The target is the plasmid pRiA4b Orf3-like domain-containing protein from bacteria.

Target sequence: MKNQIFKFRVSIDKRIYRVLEVKGGMSLYKFAETITKAYDFYFDHCFGFFNVTQGNIFDSEEVYELFTDLEDCESTPGAKGVKKEYVSAVFHPGKKMTFYFDYGDDWHFLTECLEVNEPNSQKKYPQVVEAKGKIEQYPIYDDEDEEDFDDDAFEEAINQR

Starting minibinder: QSLLEIYHEQMQELANQFYEAKKSNSYASRILRYKIKKQMKKLMKEVYKEFGKTKDPIYLSILQIFLMIN

Modelled complex:
């Protein structure tokens, strides 16, 4: 299963989605990073995977959160971490989860496993195999100074020892 | 009052401003929330530097506030 290729549709809605192929041994942490890259989002916030896909995701009973991997941080009760859980352990064809990114701005991505296939030796994984629609993570407005944006602050915060 | 205690109050005030802005779904609210996030990120860099000097455990309270928005 870890060497098999899991195909996902990751969508904001029916008009905005990405289709991804990833190895089953990919951690949920790396899967989250792969999703944000497919949307041209900075990987700059905490996140989780929640089994509720309609209504309040915080009613979920199957939860994988970055907070659980961060010592001394509160997390959803019963949640598992994302760094030691992997795609093939969590997903199978037909399974859907909400990828929740940014607890401040509440980005929800419906993450559906479509199929599992053998790897193709002519392809590199992970890859984006289809992309439809575009959405901006952050608002665009005149005279914004991009030099104030600092991706390093989040990385430093979650890696502080 | 230590510098990290001052930063804790500042991070909480920024978080309060963020949650107030979040009550609206307008594009202006989205811009304001983004500006507040940038301010929080700048403050978190100062928090990190000061924690490196003092190792004051109040840092963990500041980190939790920061990560619940970032």

Every structure and binding outcome described here was computed, not measured.

The first variant made the replacement Lys22→Leu in the binder's first helix, where lysine formed a salt bridge with target Asp106 and hydrogen-bonded to the backbone of Tyr103 and Gly104. Predicted affinity fell sharply, and no reliable binding arrangement emerged. Leucine can make neither interaction, which probably left this acidic loop without an anchor.

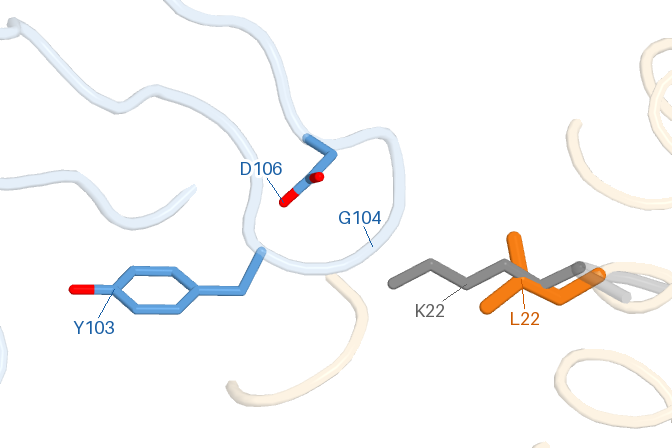
Lys22→Leu beside target Tyr103, Gly104 and Asp106, with the old side chain gray, the new one orange and target residues blue. In every panel, a dashed line is a polar contact in that particular model; the discussion ignores those that don't recur across predictions.

The next variant combined Lys35→Arg, Gln64→Lys and Asn70→Ile. Lys35 had rested on target Tyr141, Gln64 had hydrogen-bonded to the Glu74 backbone, and the C-terminal Asn70 had touched His45 while pairing backbones with Cys46. It came out far behind the incumbent, still the starting design, in the prediction. The binder could not be placed with confidence, and this result alone could not separate the three effects.

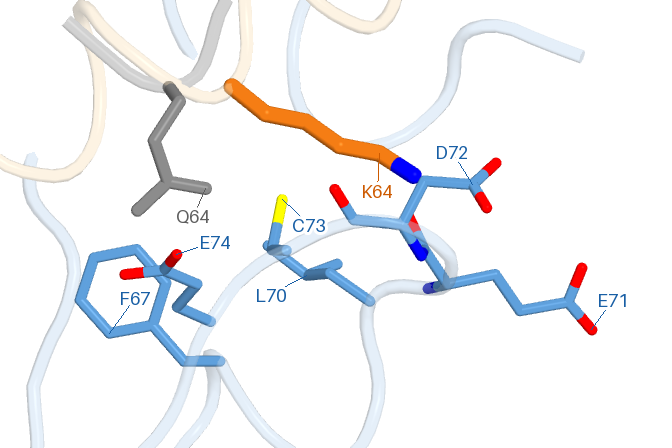
Gln64→Lys, overlaid on the earlier pose, near target Phe67 and Leu70 through Glu74.

Lys22→Asn put a short, neutral amide in place of the lysine bridging to target Asp106. This was a much poorer predicted binder, with no dependable pose. Since leucine had fared similarly, the site apparently needed lysine's reach, its charge or both, and polarity alone was insufficient.

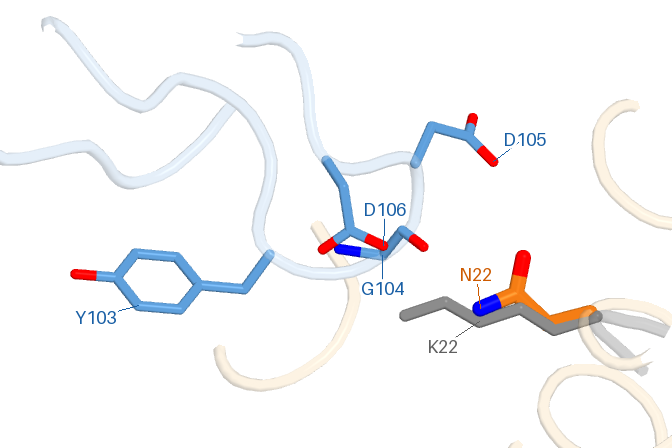
Lys22→Asn, overlaid on the earlier pose, beside target Tyr103 through Asp106.

Asn70→Ile was then tested alone, changing the residue that lay against target His45 and Cys46. Predicted binding was greatly reduced, and the pose was uncertain. A branched, nonpolar side chain may have fitted poorly at this polar chain end. It could by itself have accounted for the earlier triple variant's loss.

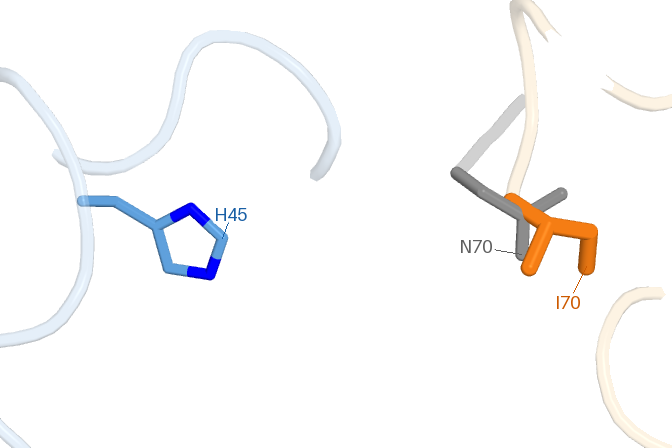
Asn70→Ile next to target His45.

Lys37→His, Lys38→Asn and Asn70→Arg came together. In the second helix, Lys37 had hydrogen-bonded to target His45 and formed salt bridges with Asp102 and Asp105, while Lys38 only grazed Tyr141; Asn70 also met His45. The set was predicted to impair binding severely and gave no trustworthy pose. Removing two lysines facing an acidic surface was a plausible cause, but the terminal replacement could also have contributed.

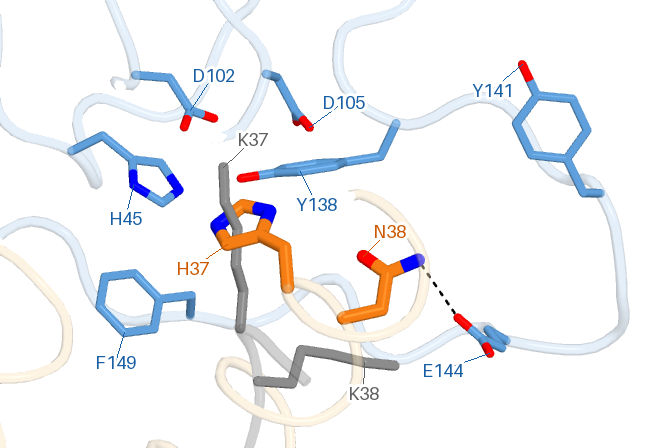
Lys37→His and Lys38→Asn near target His45, Asp102, Asp105 and Tyr141.

Ile31→Met altered a second-helix residue that sat against target Pro139 and Tyr141. Predicted affinity fell. Methionine kept both contacts, but neighboring binder Arg30 lost its hydrogen bond to the target's Glu136 backbone. Isoleucine's compact shape may have seated this stretch better than a longer, flexible chain.

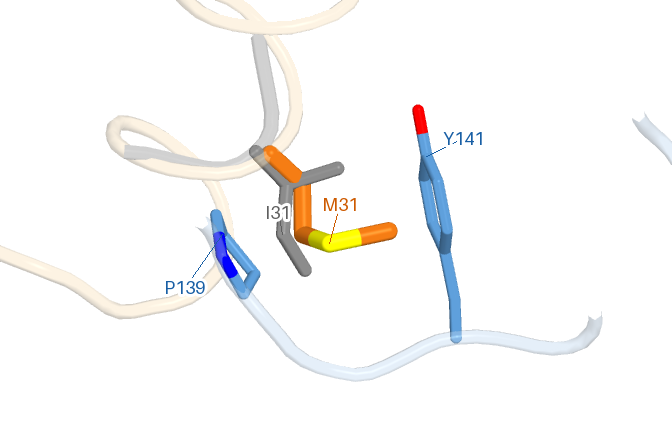
Ile31→Met against target Pro139 and Tyr141.

Phe18→Tyr added a hydroxyl to the first-helix ring lying on target Gly104. The variant came out behind in the prediction. Tyrosine kept the packing and added hydrogen bonds to Asp105 and the Gly104 backbone, so the contacts did not explain the loss. Perhaps the new bonds failed to repay the cost of stripping water from the hydroxyl.

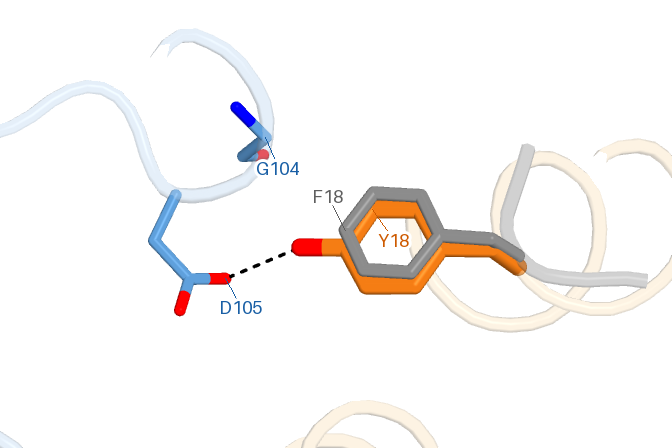
Phe18→Tyr beside target Gly104 and Asp105.

Gln64→Arg changed the third-helix residue that hydrogen-bonded to the backbone of target Glu74. Predicted binding improved, and this variant became the incumbent. Arginine itself held no consistent contact, but binder Lys55 gained a salt bridge with target Glu71, and binder Phe66 settled against target Phe154. The benefit may have been indirect, with added positive charge drawing the helix toward an acidic loop.

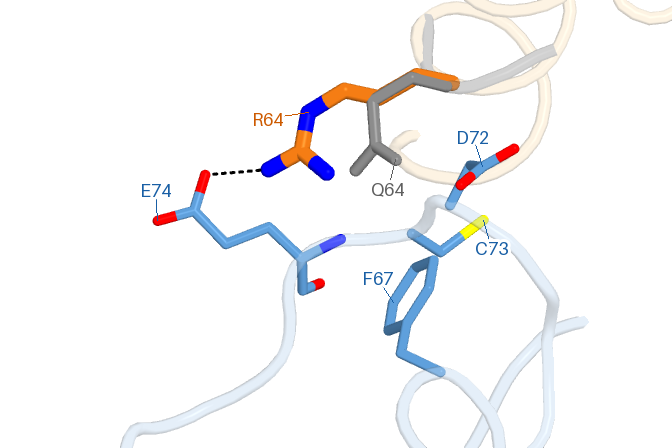
Gln64→Arg near target Phe67, Asp72, Cys73 and Glu74.

On that background came Ile31→Phe, Lys45→Asn and Met68→Gln. The original residues had respectively touched target Pro139 and Tyr141, formed a salt bridge with Asp150, and leaned on Phe67. Predicted affinity dropped steeply, leaving no credible pose. Extra bulk at 31, lost charge at 45 and a polar group facing an aromatic ring were all possible causes.

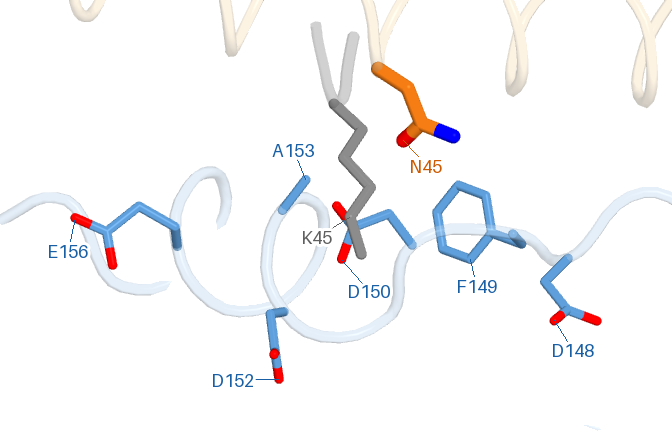
Lys45→Asn near target Asp148, Asp150, Asp152 and Glu156.

Another variant joined Ile31→Leu, Met68→Leu and Asn70→Tyr, at positions facing target Pro139 and Tyr141, Phe67, and His45 and Cys46, respectively. It was a poorer predicted binder than the incumbent. Both leucines preserved their predecessors' packing, while tyrosine touched His45 and Phe154 and traded the Cys46 pairing for a backbone hydrogen bond to His45. Binder Lys41 and Lys55 lost their salt bridges to target Asp44 and Glu71, and Phe66 left Phe154. These losses may have mattered, though no single replacement could be blamed.

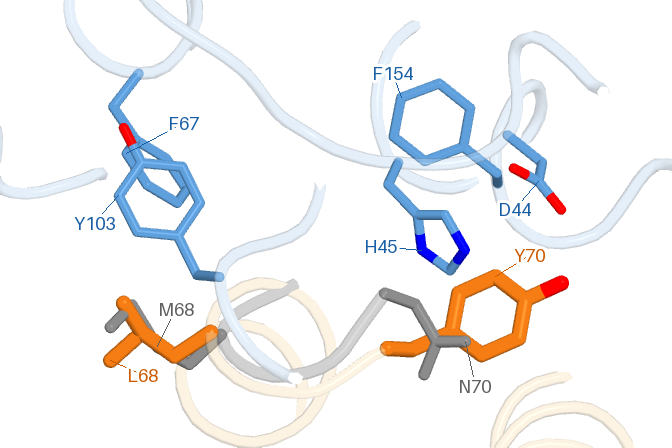
Asn70→Tyr and Met68→Leu near target His45, Phe67, Tyr103 and Phe154.

Arg30→Gly removed a side chain that hydrogen-bonded to the backbone of target Glu136 and Gln137 and lay across Pro139. Predicted binding was heavily reduced. Glycine only brushed Pro139, and binder Lys55 lost its bridge to target Glu71. Besides giving up contacts and charge, glycine probably loosened the second helix.

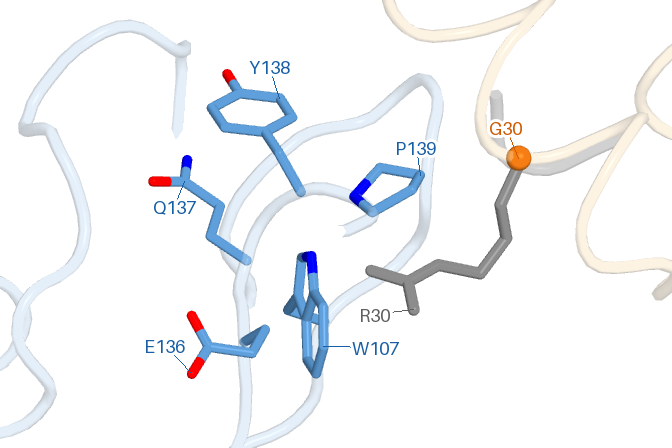
Arg30→Gly beside target Glu136 through Pro139.

Leu63→Lys introduced a charge where the third helix touched target Ala157. The variant came out ahead in the prediction and became the incumbent, retaining Arg64. Lysine's hydrocarbon stem could still rest on Ala157. Binder Tyr48 gained packing and a backbone hydrogen bond at that alanine, and Lys53 gained contact with target Glu156, although Asn70 let go of His45 and Cys46. Lysine likely suited the acidic surroundings while preserving leucine's nonpolar contact.

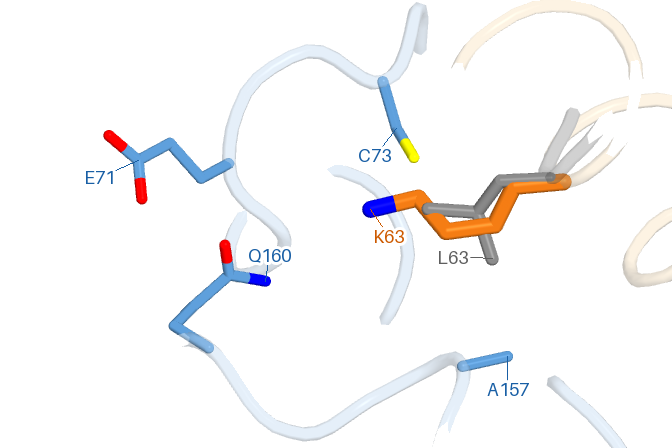
Leu63→Lys near target Glu71, Cys73, Ala157 and Gln160.

Asn25→Asp, Lys53→Ser and Leu60→Lys were applied together. Asn25, in a loop, had no lasting target contact. Lys53, in another loop, formed a salt bridge with target Glu156, hydrogen-bonded to the Glu156 and Asn159 backbone and touched Arg161, while Leu60 rested on Asp72. Predicted affinity rose, and all three were carried forward.

The binder shifted on the target. Asp25 stayed clear, Ser53 hydrogen-bonded to Asp72, and Lys60 lay along Asp72, Cys73 and Glu74, pairing backbones with the last. Binder Tyr19 reached the target's Tyr103 backbone and Met44 met Phe154 and Ile158, while Tyr27 released Pro139 and Ile140 and Arg30 released Glu136. A closer fit to the acidic loop may have outweighed those losses, but no replacement could be credited individually.

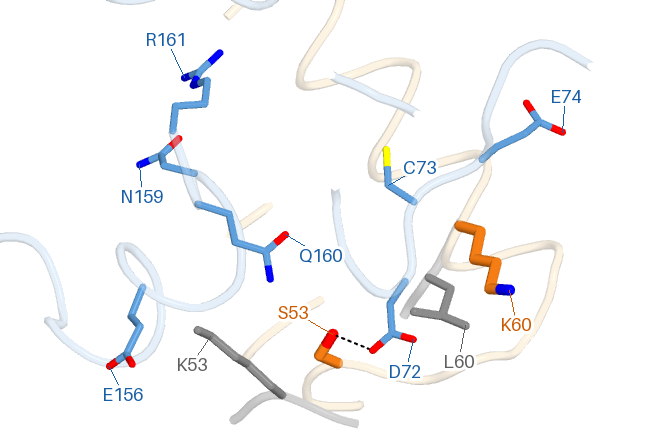
Lys53→Ser and Leu60→Lys with target Asp72 through Glu74, Glu156 and Asn159 through Arg161.

Lys55→Tyr replaced a loop residue that now formed a salt bridge with target Asp72. Predicted binding was essentially unchanged, and the incumbent stayed. Tyrosine hydrogen-bonded to Glu71 and lay against Glu71 and Asp72, while binder Lys38 lost its bridge to target Asp145 and Met44 left Phe154. The gains and losses seemed to cancel.

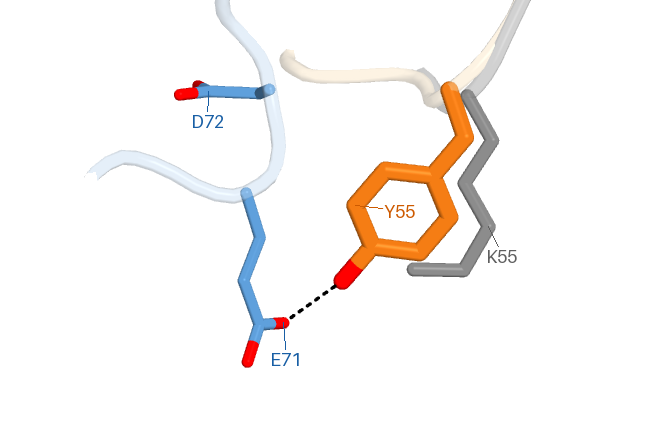
Lys55→Tyr beside target Glu71 and Asp72, with the old binder overlaid on the new pose.

Ile31→Thr changed a residue that, since the shift, had made no persistent target contact. The replacement was predicted to impair binding greatly. Threonine merely skimmed target Pro139 and Tyr141, and binder Tyr19 and Met68 both lost hydrogen bonds to the target's Tyr103 backbone. Direct contacts did not explain so large an effect; isoleucine may have supported the binder's own helical structure.

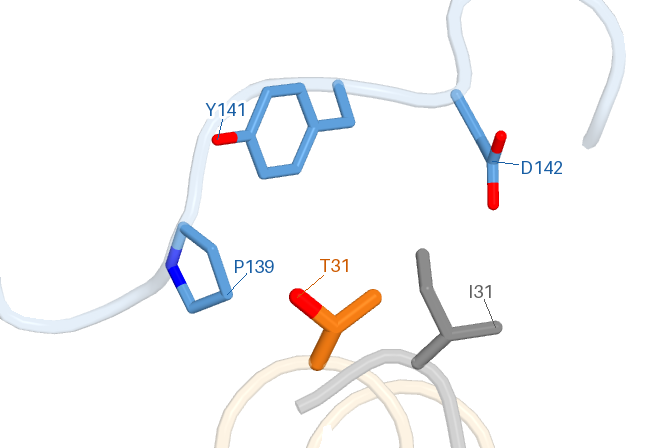
Ile31→Thr near target Pro139, Tyr141 and Asp142.

Lys41→Leu removed the charge from a second-helix residue then paired with target Glu155. The variant finished far behind in the prediction. Leucine made only glancing contact with Ala153 and Phe154, and the binder moved again. Tyr27 and Arg30 recovered their earlier contacts, but Tyr19 lost target Tyr103, Lys38 lost Asp145 and Met44 lost Phe154. The salt bridge had probably helped hold the shifted pose.

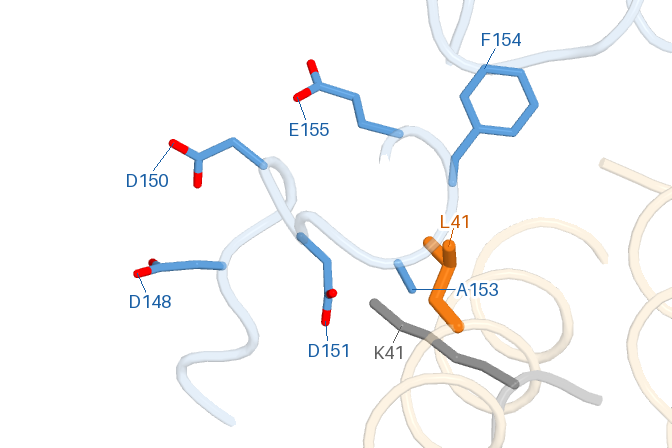
Lys41→Leu near target Ala153, Phe154 and Glu155.

The best design overall carried Asn25→Asp, Lys53→Ser, Leu60→Lys, Leu63→Lys and Gln64→Arg. It was a far better predicted binder than the start, with a confidently modelled interface.

Final sequence: QSLLEIYHEQMQELANQFYEAKKSDSYASRILRYKIKKQMKKLMKEVYKEFGSTKDPIYKSIKRIFLMIN

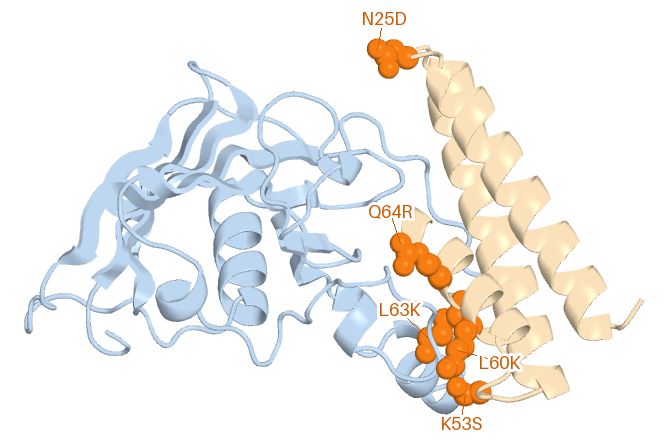
The final complex, with the target pale blue, the binder pale orange and side chains that differ from the start as orange spheres.

The predictions favor long, positively charged side chains facing this target's acidic loops. Binder Lys22 toward target Asp106 and Lys41 toward Glu155 had the clearest support, with Lys38 and Lys45 adding bridges to Asp145 and Asp148. Lys60, Lys63 and Arg64 lined the target loop from Glu71 to Thr76, with the last two supported by single replacements. Ser53 and Lys55 met Asp72, although position 55 also tolerated tyrosine.

Between these charges, the models favor nonpolar packing: binder Phe18 on target Gly104, Tyr34 on Tyr141, Leu67 on Cys46, Met68 on Phe67 and Tyr103, and Met44, Tyr48 and Phe66 on the helix bearing Phe154, Ala157 and Ile158. They also favor keeping isoleucine at 31, even without direct contact. They disfavor neutralizing Lys22 or Lys41, glycine at 30, isoleucine at 70 and a hydroxyl on Phe18, where extra hydrogen bonds came with weaker predicted binding.